Biochemist: The target is a nuclear transport factor 2 family protein from a Euryarchaeota archaeon.

Target sequence: MWMTSVWTGTMNESDTKVSSKEAAALVSAFYESLARGRMVDALDLVATDAVLRDESGNESRGIGAIARSLLPYREPNEIALERIESTGPDVHVQFRTKKRARRYRGSISVDRGRIRSVRLERTS

Starting minibinder: SSESEIESRVVDLLEISFKNRSLRDDDAIRRLIRVIRQFLSEVAEEKEGDSSSVISEKLRALEREFISILEDEN

This is the structural model for those sequences.
Amino acid sequence: MWMTSVWTGTMNESDTKVSSKEAAALVSAFYESLARGRMVDALDLVATDAVLRDESGNESRGIGAIARSLLPYREPNEIALERIESTGPDVHVQFRTKKRARRYRGSISVDRGRIRSVRLERTS
Amino acid sequence: SSESEIESRVVDLLEISFKNRSLRDDDAIRRLIRVIRQFLSEVAEEKEGDSSSVISEKLRALEREFISILEDEN
Repeated sequence: MWMTSVWTGTMNESDTKVSSKEAAALVSAFYESLARGRMVDALDLVATDAVLRDESGNESRGIGAIARSLLPYREPNEIALERIESTGPDVHVQFRTKKRARRYRGSISVDRGRIRSVRLERTS
Repeated sequence: SSESEIESRVVDLLEISFKNRSLRDDDAIRRLIRVIRQFLSEVAEEKEGDSSSVISEKLRALEREFISILEDEN
């Protein structure tokens, strides 16, 4: 079945709005998976060629480097998402870590159902 | 416990994959992630039944598949 008639109501901002809702949901699922200690589920949401820039400006390029950078945070409840907002194609998060009690702000881009870039800044 | 041991073995396999000098291909890492997710799904399903020897066999099968992927990339 094609749902074209289901869409007759309103398609205003549907591309941007659907993309923003999908992006926020995906990023939320990523952090929920990490918080549950489900690192492999979290990594499945990351693009194979994704890039992560940490708070020191170091870049982890590719899913392998990103996975290595996340190993220290694999314990359940180590990372906790505190706030998530989407703005167009970007998702902005605030989260904290438990062991070192640090807080971060992240800018995350999502493309076609996968996290493609992450830029982190420590805020405390 | 056997659940903790299984999770520890999975983490060990991930670390081996990330430190493997011969496995630098991110596509191979993606494939290993998929294989691990399938294994964990099967383990969860098996815990509903009589499962200890079946889970051990699945773990050994996972380890063989890891080795096969590593050999294909080298």

All structures and binding effects here are computed predictions, not measurements.

What does the binder change L14M do to binding?

Structural biologist: Predicted binding falls sharply. L14, in the binder's first helix, only grazes target V40, yet methionine leaves no reliable placement. That faint contact doesn't explain so large a loss.

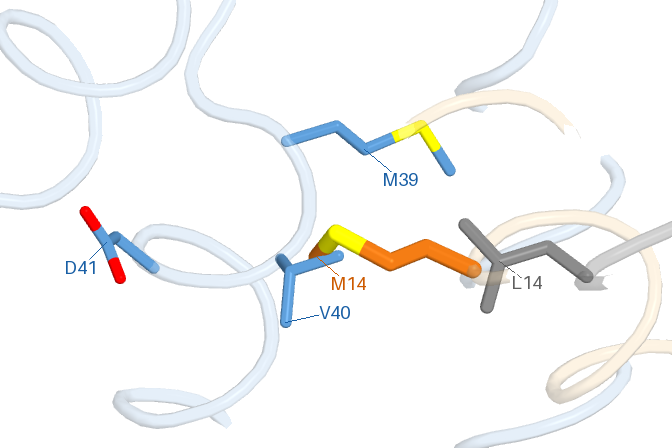
L14M overlaid on the earlier pose near target V40, with the old side chain gray, the new one orange and target residues blue. Only one of the repeated predictions is pictured each time, with dashes for its possible hydrogen bonds; only those that persist from model to model count as bonds in the text.

Biochemist: Would you expect I33L to destabilise the complex?

Structural biologist: Yes, it is likely much destabilised. I33, in the binder's second helix, rests against target L43. Leucine is similarly hydrophobic but leaves the docking uncertain, suggesting that branching matters here.

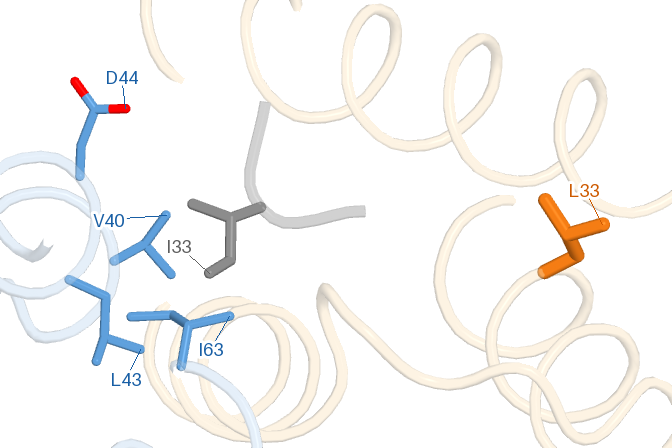
I33L overlaid on the earlier pose near target L43 and D44.

Biochemist: Does R30L make the binder stickier?

Structural biologist: No, far less sticky, by prediction. Second-helix R30 forms a salt bridge with target D44 and hydrogen bonds to T48 and the V46 backbone, despite the target's positive R114 nearby. Leucine's side chain can make none of those bonds, and no convincing complex emerges.

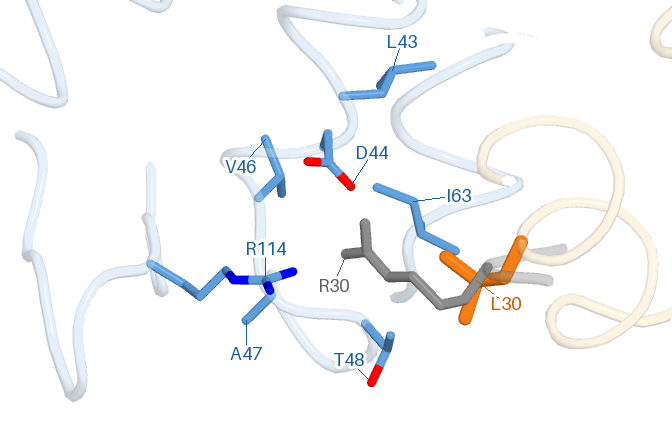
R30L with target D44, V46, T48 and R114.

Biochemist: Up, down or flat: how does L14V/I29T affect binding?

Structural biologist: Far down in the prediction, with no dependable pose. Second-helix I29 lies against target I63 and G64, where polar threonine may fit poorly. Shortening binder L14 beside target V40 could also contribute.

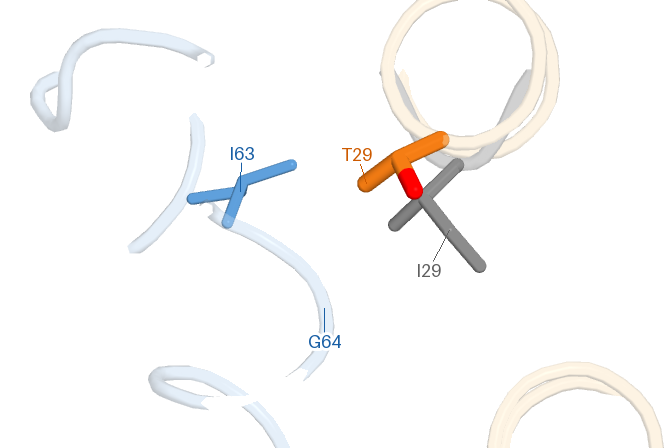
I29T overlaid on the earlier pose near target I63 and G64.

Biochemist: Would I33W/R37Y be a step backward?

Structural biologist: Yes, modelled binding worsens greatly, and the placement becomes unclear. Tryptophan may crowd target L43, while tyrosine removes the charge that second-helix R37 pairs with target D41 and D44. Either could be responsible.

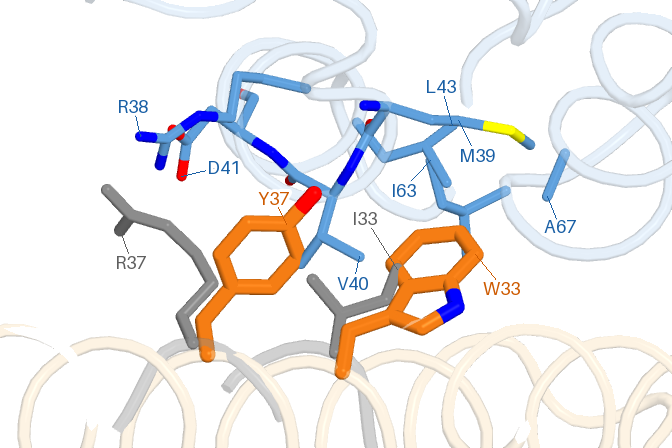
I33W/R37Y overlaid on the earlier pose near target V40, D41 and L43.

Biochemist: Is E15Y/R30V a gain or a loss?

Structural biologist: A large predicted loss, with no trustworthy arrangement. It removes the charges behind the salt bridges from binder E15 to target R74 and from binder R30 to target D44, plausibly loosening both helices.

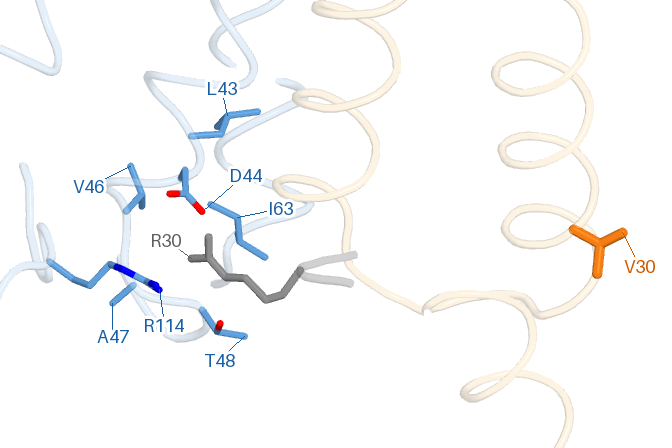
R30V overlaid on the earlier pose near target D44, V46 and T48.

Biochemist: Summarise the binding consequence of R30M.

Structural biologist: Greatly reduced predicted binding, without a settled pose. Methionine is long and flexible like arginine, so reach alone seems insufficient. Target D44, V46 and T48 apparently need the charged, hydrogen-bonding tip.

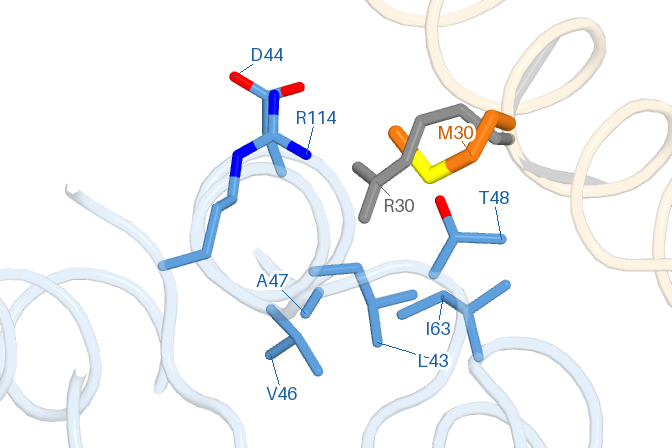
R30M overlaid on the earlier pose near target D44, V46 and T48.

Biochemist: Would you expect R37H to destabilise the complex?

Structural biologist: Yes, it is likely destabilised. Binder R37 leans on target V40 and pairs with D41 and D44. Histidine, shorter and mostly neutral, probably serves those acids poorly, though its placement is uncertain. The starting design remains the incumbent.

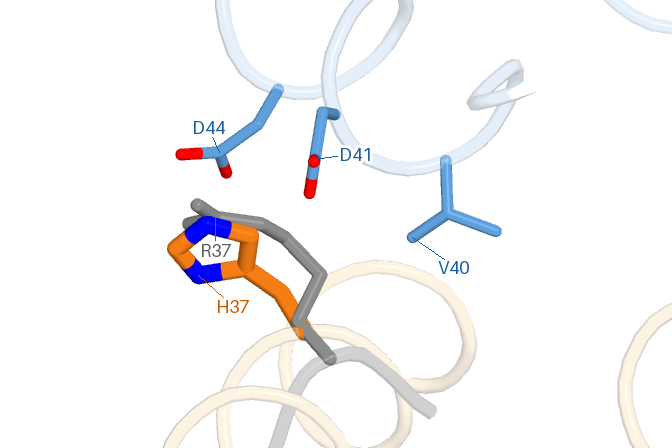
R37H with target V40, D41 and D44.

Biochemist: Does E7L/E15D make the binder stickier?

Structural biologist: Yes, it is predicted stickier and becomes the incumbent. First-helix E7 has no steady partner, whereas leucine nestles against target M39, L71 and R74, plausibly covering a hydrophobic patch. Binder position 15 trades its salt bridge with target R74 for one with R68, and also meets G64.

The binder seems to reseat: its V11 moves from target R74 to A67, R68 and L71, and its D26 and I29 now touch target T48. Neither change can take sole credit.

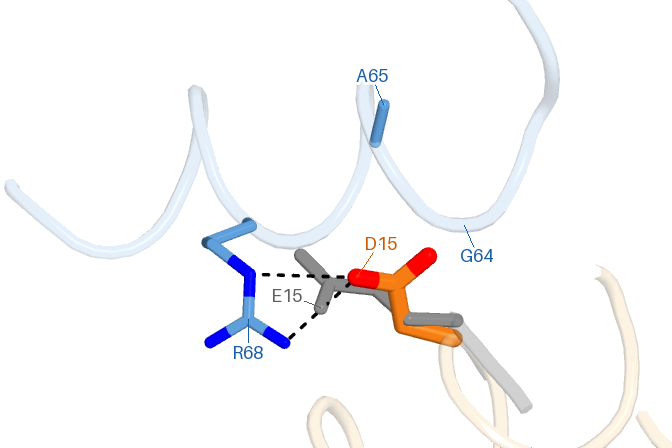
E15D near target G64, A65 and R68, with the old binder overlaid on the new pose.

Biochemist: Up, down or flat for V11W/R37K?

Structural biologist: Predicted binding goes far down, with no reliable docking. Tryptophan may be too bulky against target A67, R68 and L71. Lysine stays positive but lacks arginine's forked tip for engaging target D41 and D44. The effects aren't separable.

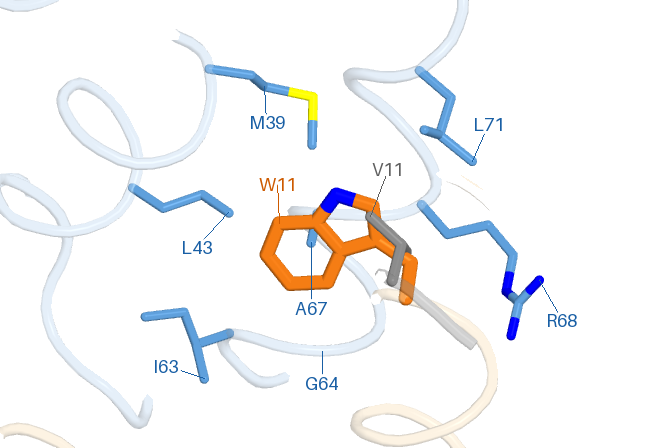
V11W overlaid on the earlier pose near target A67, R68 and L71.

Biochemist: Would L7G/S8T be a step backward?

Structural biologist: Yes, a long one, as modelled, and the pose is unresolved. Glycine removes the side chain covering target M39, L71 and R74, and may weaken the helix. Binder S8 only brushes target L71, but threonine could still contribute.

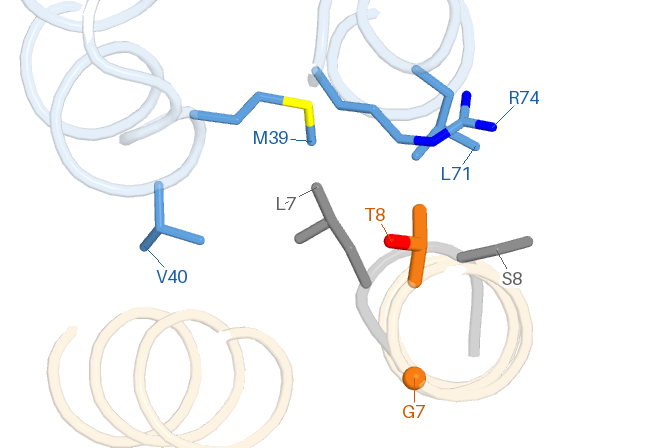
L7G/S8T overlaid on the earlier pose near target M39, L71 and R74.

Biochemist: In your view, is L7V/R30S a gain or a loss?

Structural biologist: Seemingly a heavy loss, with no credible complex predicted. Valine has less reach toward target M39 and L71, and serine is probably too short to replace arginine's bonds to target D44 and V46.

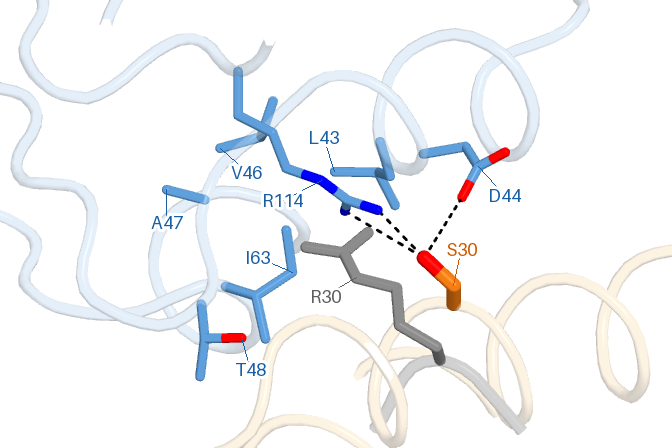
R30S with target D44, V46 and R114.

Biochemist: Summarise what S4K/L7F does to binding.

Structural biologist: Reduced binding is predicted. First-helix S4 hydrogen bonds to target R74; lysine merely lies against it, bringing a like charge. Phenylalanine keeps the contacts with target M39 and R74 but loses L71. Either loss might matter.

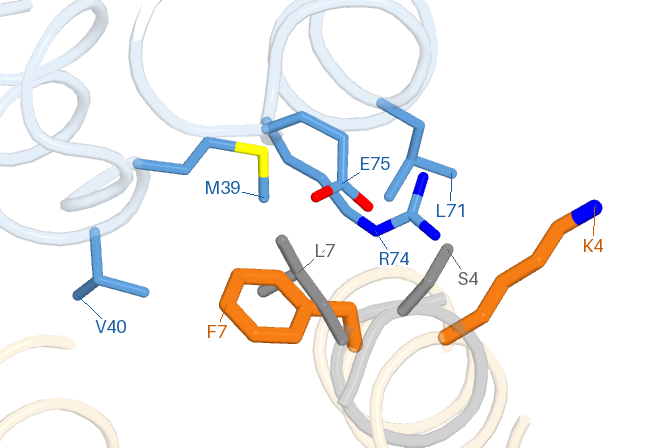
S4K/L7F with target M39, L71 and R74.

Biochemist: Would D15L/R30T destabilise the complex?

Structural biologist: Yes, severe destabilisation is expected, and no clear pose remains. Neither replacement can keep its predecessor's salt bridge, to target R68 and D44 respectively. That fits the earlier losses at binder R30, without isolating either change.

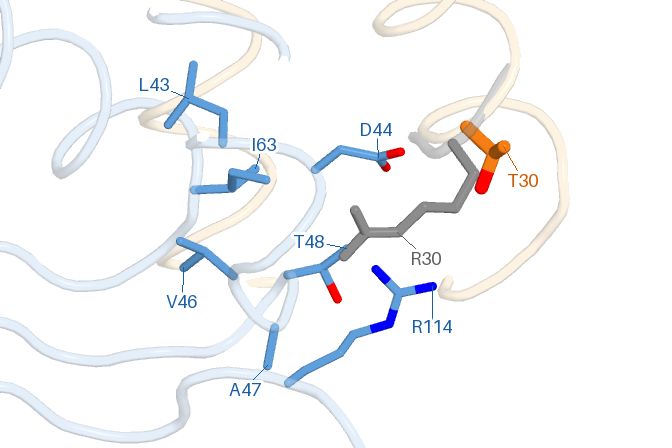
R30T overlaid on the earlier pose near target D44, V46 and R114.

Biochemist: Does S8V/I29L make the binder stickier?

Structural biologist: No, much less sticky in the prediction, with uncertain docking. Valine adds bulk near target L71, and leucine rearranges the branching against target T48. These modest contacts don't readily explain the size of the drop.

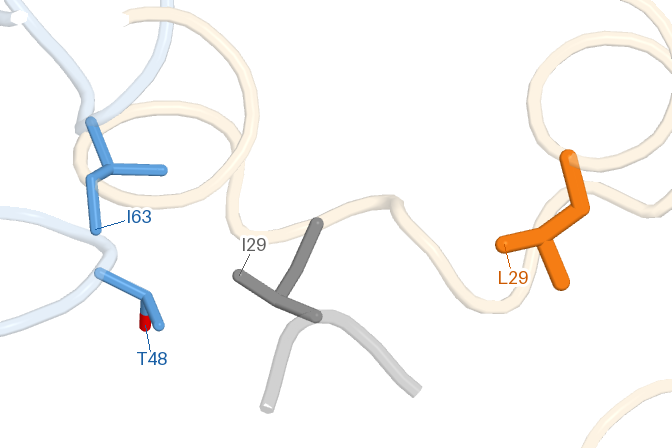
I29L overlaid on the earlier pose near target T48 and I63.

Biochemist: Up, down or flat for L7Y?

Structural biologist: Up, by prediction, making this the incumbent. Tyrosine keeps only target R74 from leucine's partners. Binder R30 gains a hydrogen bond to target T48, while binder S4 and D26 lose their contacts with target R74 and T48 respectively. The added bond may help, but the contacts don't clearly explain the gain.

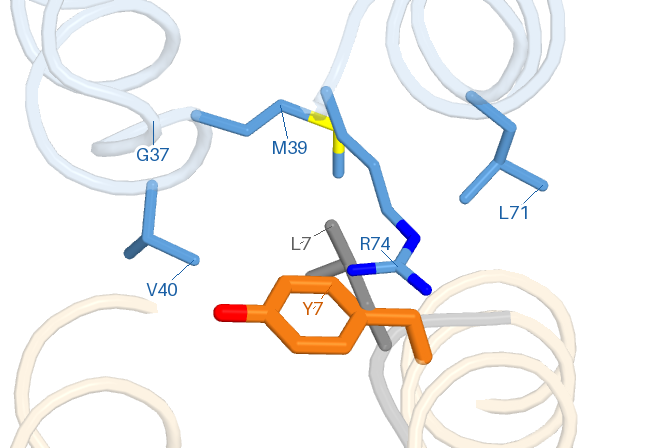
L7Y with target M39, L71 and R74.

Biochemist: Would R21Y be a step backward?

Structural biologist: Yes, computed binding worsens. Neither residue at this first-helix position steadily touches the target, yet the pose shifts. Binder Y7 leaves target R74 for R38 and V40, binder E3 pairs with target R38, and binder V11 loses target A67 and R68. The effect appears indirect.

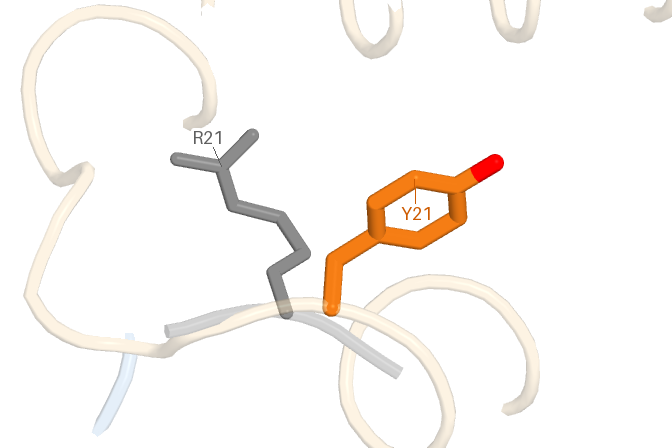
R21Y with the old binder overlaid on the new pose and no target residue close enough to draw.

Biochemist: Is Y7L/I29V a gain or a loss?

Structural biologist: A predicted gain, and the new incumbent. Leucine recovers target M39 and L71, and binder S4 again bonds to target R74. Valine touches target I63 as well as T48. Only I29V separates this design from the earlier E7L/E15D incumbent, so valine seems beneficial, perhaps allowing a closer fit.

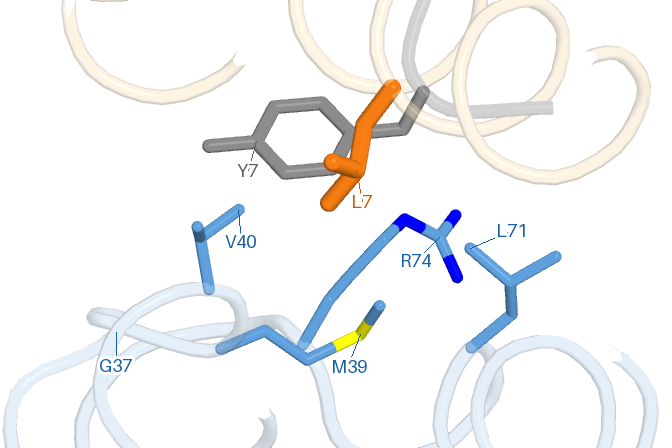
Y7L with target M39, L71 and R74.

Biochemist: Summarise the binding consequence of I16D.

Structural biologist: Enhanced predicted binding, so it is kept. Neither residue at this first-helix position has a steady target partner. Binder K19 now approaches target R68, a like-charge pairing that doesn't explain the improvement.

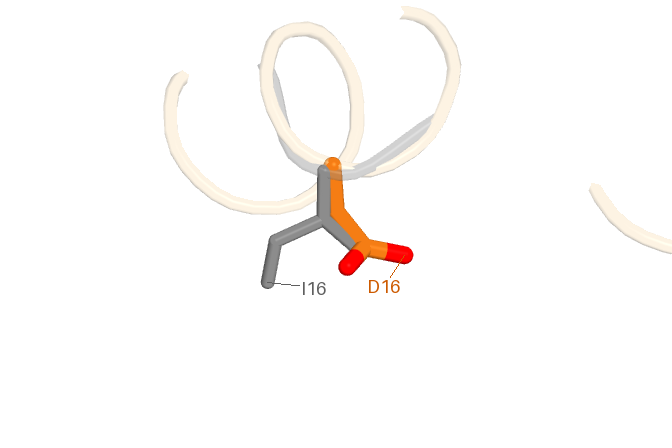
I16D, with no target residue close enough to draw.

Biochemist: Which design comes out best overall?

Structural biologist: The one carrying E7L/E15D/I16D/I29V. Its predicted binding is far better than the starting design's, with a confidently modelled interface.

Final sequence: SSESEILSRVVDLLDDSFKNRSLRDDDAVRRLIRVIRQFLSEVAEEKEGDSSSVISEKLRALEREFISILEDEN

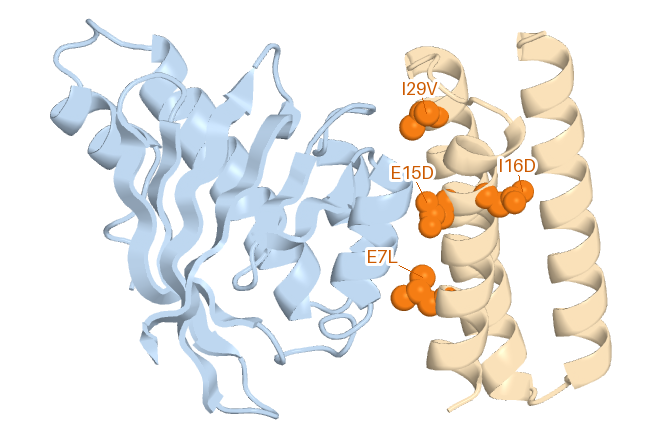
The final complex, with the target pale blue, the binder pale orange and side chains differing from the start as orange spheres.

Biochemist: What does this target want from a binder?

Structural biologist: The predictions favor hydrophobic packing flanked by complementary charges. On the binder's second helix, they favor arginine at 30 for target D44, V46 and T48, and at 37 for target D41 and D44. On the first, acidic D12 and D15 meet target R68, and small, polar S4 bonds to target R74.

For packing, they favor binder L7 against target M39 and L71, though tyrosine also serves at that position. Compact binder V11 sits against target A67 and L71, binder F18 and V29 against target T48 and I63, and binder I36 and L40 against target V40.

They disfavor stripping the charge from binder R30 or R37 and, less certainly, shrinking L7 or enlarging V11. Even the conservative L14M and I33L fare badly, so side-chain shape appears to matter alongside hydrophobicity.